# Nanobody replacements against the transcription factor subunit TFB5

The target was general transcription and DNA repair factor IIH subunit TFB5 from Pezizomycotina.

Target sequence: MPRAVKEIHQSTGVLIECDPSIKAIILKIDKDSGHGYIVEDLDDETLVVKEPKLAELKLRLEKILERTQMLEKDEESDPENPG

Starting nanobody, numbered sequentially along the chain: QVQLVESGGGLVQAGDSLRLSCAASGRTSNLYSMAWFRQAPGKEREFVAAINLRSGRTYYADSVRGRFTISKDNAKNTVNLRMNSLKSEDTAIYYCAAGLLTVGDPSGLSIGMNYWGQGTQVTVSS

The two are predicted to dock like this:
């Protein structure tokens, strides 16, 4: 049976939607933490996460993206390294 | 990194309409939602309206439902807030925000937003 949002109604979780590339990062965060964040993986853009963990997840995601954006900035715009 | 720039704020009379705009620039391809929040003097920032950039679904605080309309400009990474029937209690600094995800209950939204604008003042005189 396909899993639907209403089948998760009794979980202590919050539904989130995001781009698949962001979801992949969230899945990695969850795996690295010993599965501390995700209640249910629904589809390519949708997850259920533990409500008390949402603020913490947001912070970790922001840090990872900040690091990635810094790396891309160095590769795209560095005058000393015009690759 | 994403930069958000609000425009369209100003001084208006009660009953007037006003249109705010928010332009997103930088690495915008992963943005999933954009929203407006507001903060009146001595109060906490509160949710006003949000839009899912993929589906176009919109969300509104009860205090503005039926009066305010959020929309996106498909040709740009821009969202607009049309504010009709303005009241003195709508006086606030209005902030644009953008997020990499949408939370199923938008009432808790500031936790879900990743980027914030500088704010634009809206003042409604009686």
């Amino acid at each position: 049976m396909p899993r639907a949002v209403k089948e998760i109604h009794q979980s202590t979780g919050v539904l989130i939607e995001c781009d698949p590339s962001i979801k992949a990062i969230i899945l990695k965060i969850d795996k690295d933490s010993g599965h501390g964040y995700i209640v249910e993986d629904l589809d390519d853009e949708t997850l259920v996460v533990k409500e008390p963990k949402l603020a913490e997840l947001k912070l970790r995601l922001e840090k990872i993206l900040e690091r990635t954006q810094m790396l891309e900035k160095d590769e795209e715009s560095d005058p000393e390294n015009p690759g | 990194q994403v930069q958000l720039v609000e425009s369209g704020g100003g001084l208006v009379q009660a009953g007037d309409s006003l249109r705010l705009s928010c332009a997103a620039s930088g690495r915008t391809s992963n943005l999933y939602s954009m929203a407006w929040f507001r903060q009146a003097p001595g109060k906490e920032r509160e949710f006003v309206a949000a839009i899912n950039l993929r589906s176009g679904r919109t969300y509104y605080a009860d205090s503005v439902r039926g009066r305010f309309t959020i929309s996106k400009d498909n040709a740009k990474n821009t969202v607009n807030l049309r504010m009709n029937s303005l009241k003195s209690e709508d006086t606030a600094i209005y902030y644009c925000a953008a997020g990499l995800l949408t939370v199923g209950d938008p009432s808790g939204l500031s936790i879900g937003m990743n980027y914030w604008g500088q704010g634009t003042q809206v003042t409604v005189s009686s």

All structures and binding effects here were computed rather than measured, and may be mistaken.

## Positions in CDR3 and CDR1

The first mutant carried L101H in the nanobody's CDR3. The starting design, serving as the parent sequence, could not be placed reliably on the target, so L101 had no known partners. Incorporating L101H was predicted to reduce affinity. The placement stayed uncertain, leaving no contacts to explain the loss.

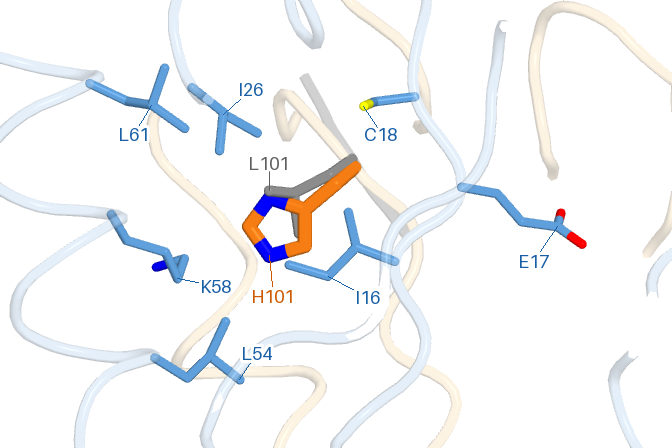
L101H near target I16, L54 and L61, with the old side chain in gray, the new one in orange and target residues in blue. The close-ups each come from a single predicted structure, whose polar contacts are dashed; some don't hold up in repeat predictions, and the text doesn't count them.

R27E reversed the charge of a CDR1 arginine whose contacts were likewise unknown. The prediction for R27E: no change in binding. The complex remained ill defined.

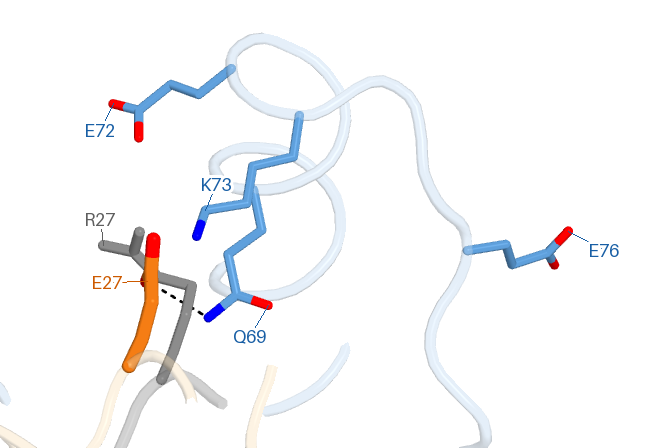
R27E with target Q69, E72, K73 and E76.

L101S put a small polar side chain in place of the unplaced CDR3 leucine. Upon this replacement, the complex was predicted to form less readily. No dependable pose emerged, but the losses with both histidine and serine suggested a need for hydrophobicity here.

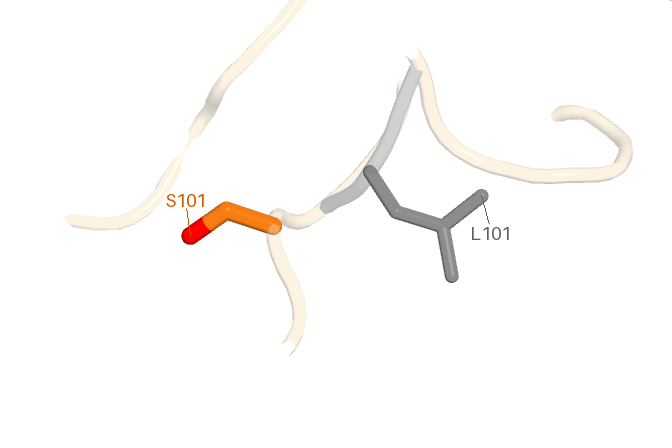
L101S, with the old binder laid onto the new pose and no target residue near enough to draw.

G112E gave an acidic side chain to a CDR3 glycine with no established contacts. Computationally, the mutant bound comparably to the parent sequence. Its position on the target was still unresolved.

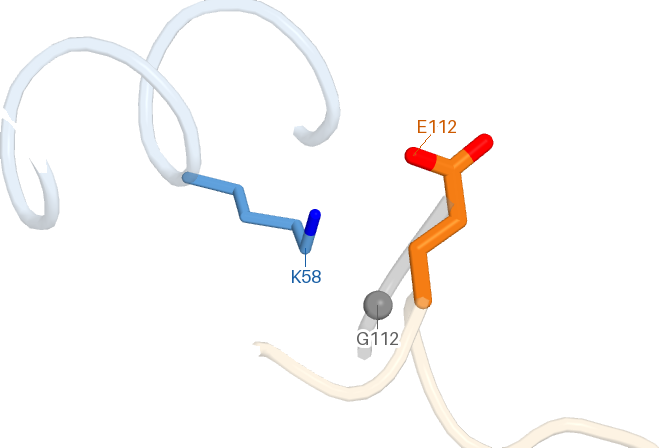
G112E with target K58.

N114D turned a CDR3 amide, also without known partners, into a carboxylate. Incorporating N114D was not expected to alter affinity. Again, the model gave no trustworthy contacts to interpret.

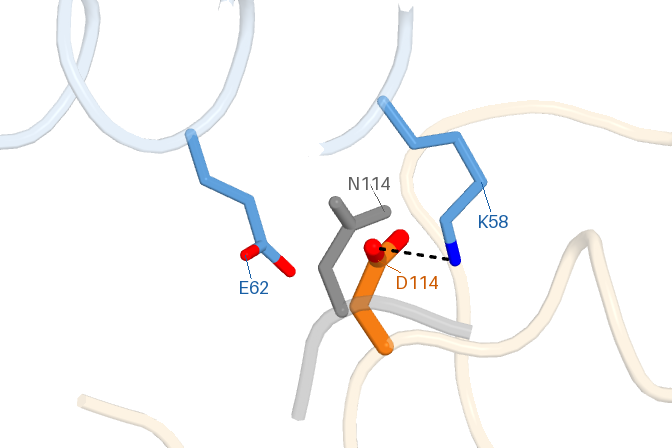
N114D with target K58 and E62.

## Positions in CDR3 and CDR2

S110T added a methyl group to a CDR3 serine whose surroundings were uncertain. The modelled result for S110T: essentially unchanged binding. T110 made no lasting contact with the target, which may be why the methyl mattered little.

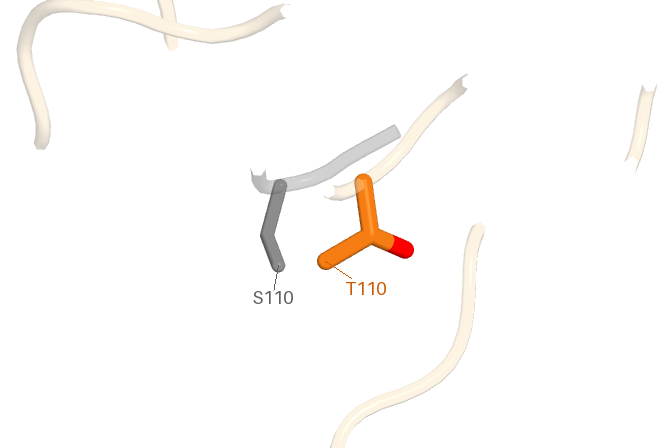
S110T, with no target residue near enough to draw.

V103Y introduced an aromatic ring at a CDR3 valine with no assignable contacts. Upon V103Y, the complex was predicted to form about as readily as before. The added bulk did not settle the pose.

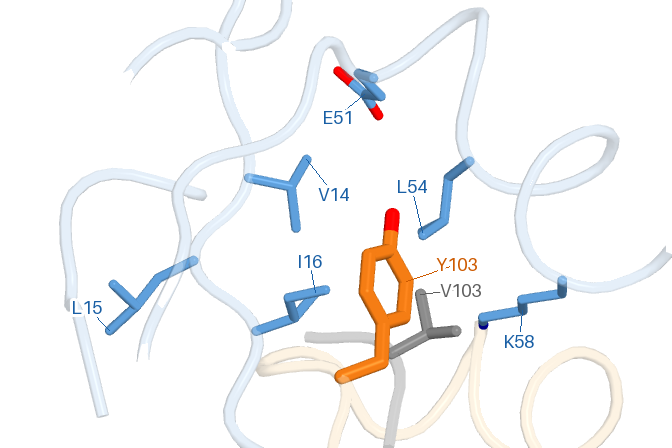
V103Y with target V14, L15, I16, E51, L54 and K58.

N52R placed a long, positive side chain in CDR2, where the asparagine had no known partner. Computationally, this mutant bound more favorably than the parent sequence. The nanobody now took a defined position, with R52 forming a salt bridge to E17 on a target strand. Arginine probably supplied the reach and charge that asparagine lacked. N52R was carried into the new parent sequence.

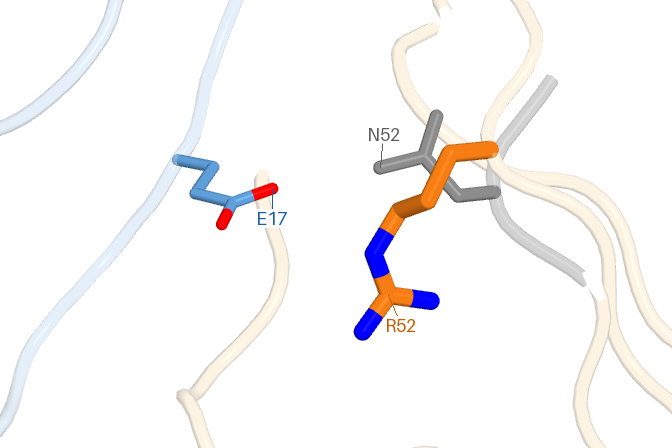
N52R with target E17.

L101M changed the CDR3 leucine, which now rested against target I16. Incorporating L101M was predicted to leave affinity about the same. M101 kept that contact, and the nanobody's V103 also met I16. Methionine apparently preserved the nonpolar character that histidine and serine had removed, but leucine stayed in the parent sequence.

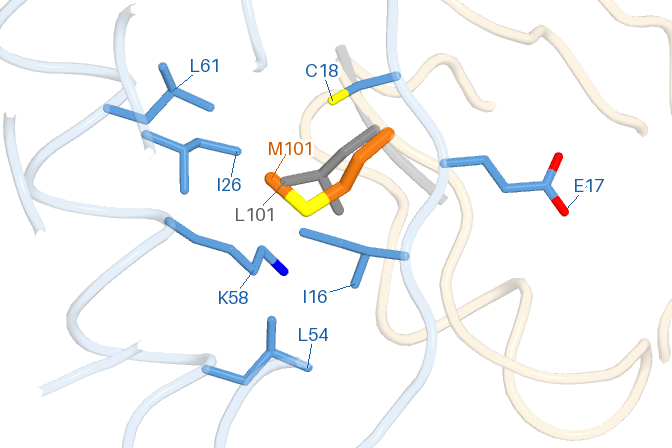
L101M with target I16, C18, I26, L54 and L61.

## CDR1 and CDR3 along the target's helices and strand

N30Y enlarged a CDR1 residue that touched I22 on a target helix. The prediction for N30Y: no appreciable change in binding. Y30 reached both I22 and L65 of the target, and the nanobody's N114 met target K58, while its R54 lost packing against target D19. These gains and losses may have cancelled out.

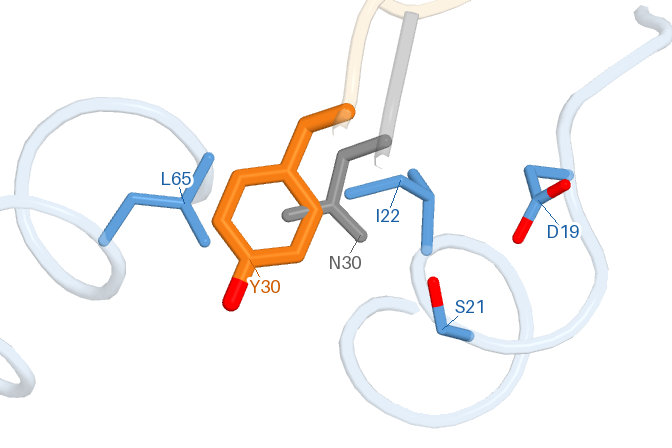
N30Y with target D19, S21, I22 and L65.

G104L altered a CDR3 glycine whose backbone was hydrogen-bonded to the backbone of target L15. Upon G104L, the complex was predicted to form far more readily. L104 kept the bond and laid its side chain against target L15 and E17, while the nanobody's Y115 gained contact with target E62. Leucine likely buried strand surface that glycine left bare, and may also have stiffened the loop. G104L joined N52R in the parent sequence.

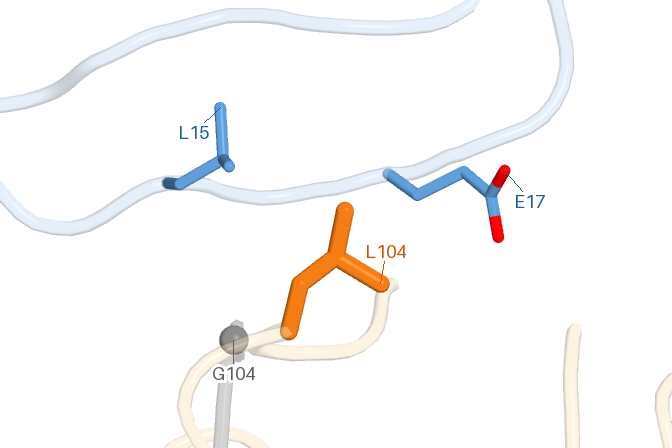
G104L with target L15 and E17.

L31V shortened a CDR1 leucine that had no persistent contact with the target. Computationally, the mutant bound less favorably than the parent sequence. V31 made no such contact either, but the nanobody's Y115 lost its hold on target E62. The effect was presumably indirect, perhaps because leucine supported the shape of the loops.

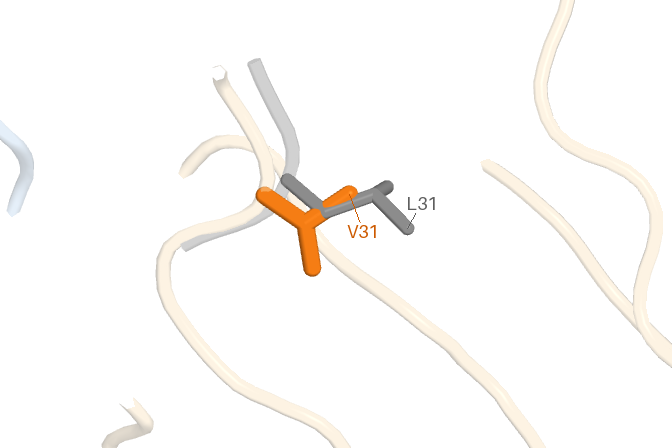
L31V, with no target residue near enough to draw.

G108K added a positive side chain at a CDR3 glycine that did not consistently touch the target. Incorporating G108K was predicted to boost affinity. K108 formed a salt bridge with E51 on a target helix, and the nanobody's L101 and I111 settled against target L54 and E51, respectively. Its N30 left target I22, and its V103 left target V14. The charge pair plausibly drew CDR3 toward this helix and outweighed those losses. The parent sequence now carried N52R, G104L and G108K.

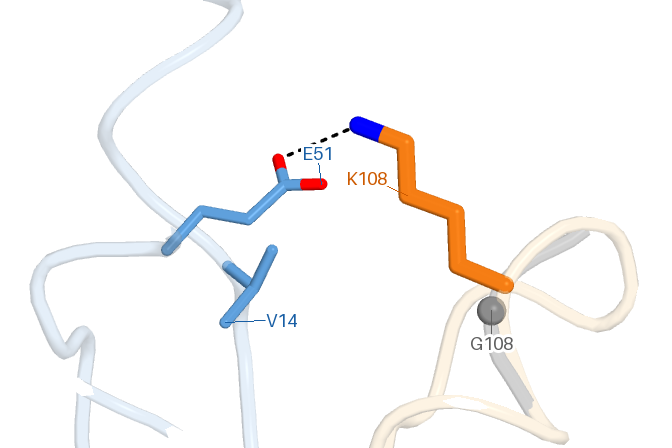
G108K with target V14 and E51.

## CDR1 at the target's loops, and CDR3

Y32R replaced a CDR1 tyrosine that hydrogen-bonded to target E17 and lay against E17, C18 and D19. The prediction for Y32R: a much worse binder. R32 touched target D19 and formed a salt bridge with it, but gave up E17 and C18. In CDR3, L101, T102 and I111 lost packing against target L54, E17 and E51, respectively. A new charge pair apparently could not make up for the tyrosine's fit.

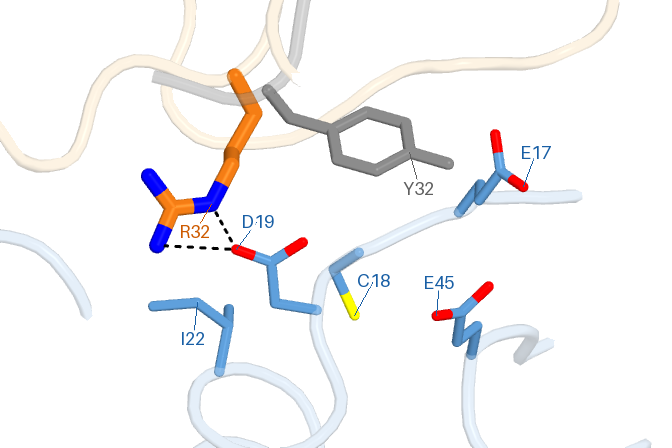
Y32R with target E17, C18, D19, I22 and E45.

Y32W put a larger ring at the same tyrosine, beside target E17, C18 and D19. Upon Y32W, the complex was predicted to form less readily. W32 retained those contacts and a hydrogen bond to E17, and also reached target E45. The nanobody's N30 regained target I22, while its T102 lost packing against target E17. The contacts did not clearly explain the decline, though the milder loss than with arginine suggested that this site favored a ring of tyrosine's size.

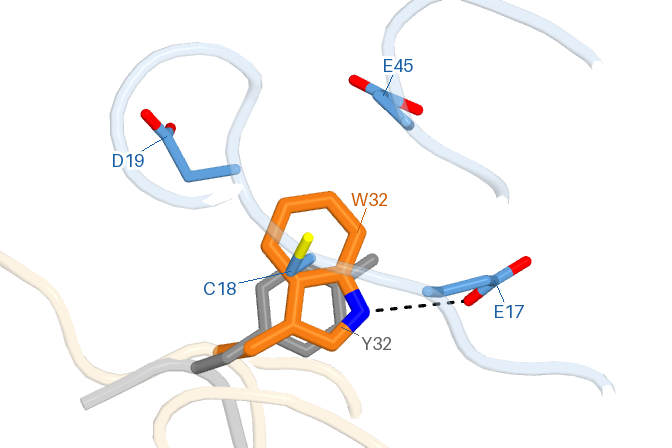
Y32W with target E17, C18, D19 and E45.

S107D introduced a negative charge at a CDR3 serine with no stable target contact. Computationally, the mutant bound about as well as the parent sequence. D107 found no partner either, and the nanobody's L101 slipped away from target L54 at no evident cost. Position 107 probably lay outside the binding surface.

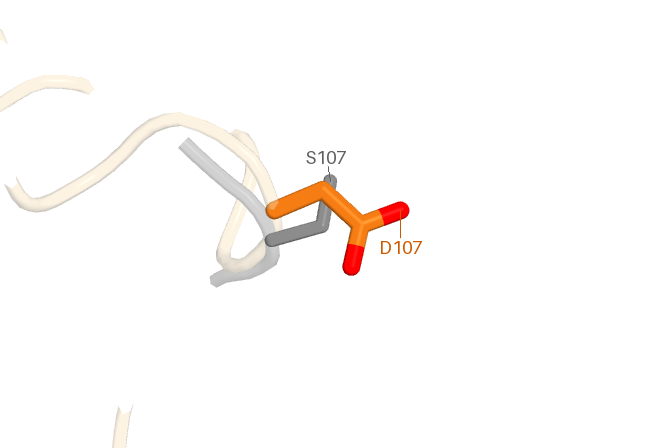
S107D, with no target residue near enough to draw.

L101I changed the branching of the CDR3 leucine, which sat against target I16 and L54. Incorporating L101I was not expected to alter affinity. I101 kept I16 and traded L54 for C18, while the nanobody's T102 lost packing against target E17. As with methionine, a similarly sized hydrophobic side chain seemed sufficient, and the parent sequence was retained.

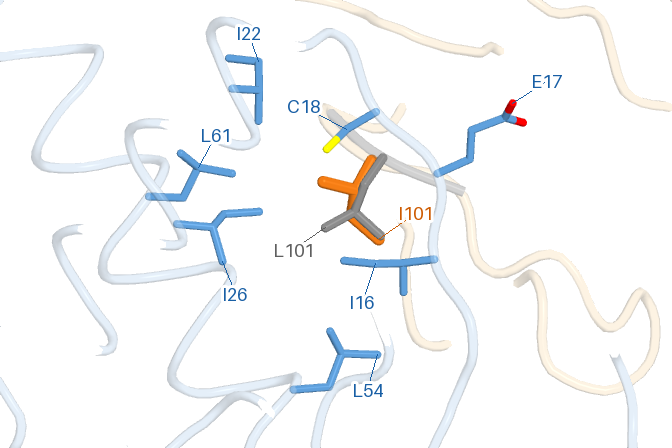
L101I with target I16, C18, I22, I26, L54 and L61.

## The assembled interface

The best design combined N52R, G104L and G108K. It was predicted to bind far better than the starting nanobody, with a confidently modelled interface.

Final sequence: QVQLVESGGGLVQAGDSLRLSCAASGRTSNLYSMAWFRQAPGKEREFVAAIRLRSGRTYYADSVRGRFTISKDNAKNTVNLRMNSLKSEDTAIYYCAAGLLTVLDPSKLSIGMNYWGQGTQVTVSS

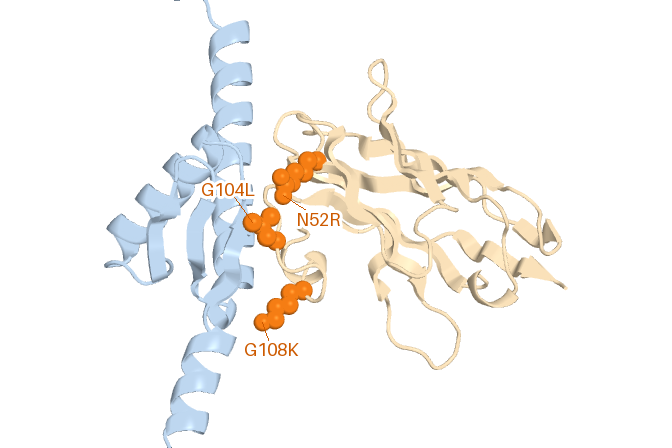
The whole final complex, with the target in pale blue, the binder in pale orange and side chains that differ from the start as orange spheres.

The predictions favored a binder built around the target's strand from L15 to E17. The nanobody's T102 and L104 made backbone hydrogen bonds to target E17 and L15, respectively, and leucine at 104 covered that surface better than glycine. Positive side chains were favored where they could reach an acidic partner: R52 with target E17, and K108 with target E51. The nanobody's R54 similarly paired with target D19.

Along the target's helices, the nanobody's L100 lay against L61, E62 and L65, and its I111 against E51 and L54. The backbones of its I111 and M113 hydrogen-bonded to target K58, while its N114 and Y115 met target E62. Its R27 and N30 touched target Q69 and L65, respectively.

The models also favored a hydrophobic residue at nanobody position 101, facing target I16, with leucine, methionine and isoleucine performing alike. They favored keeping tyrosine at 32, and leucine at 31 despite its lack of direct contact. The replacements to avoid, by these predictions, were histidine or serine at 101, valine at 31, and tryptophan or especially arginine at 32, where even a new salt bridge did not compensate for losing the tyrosine.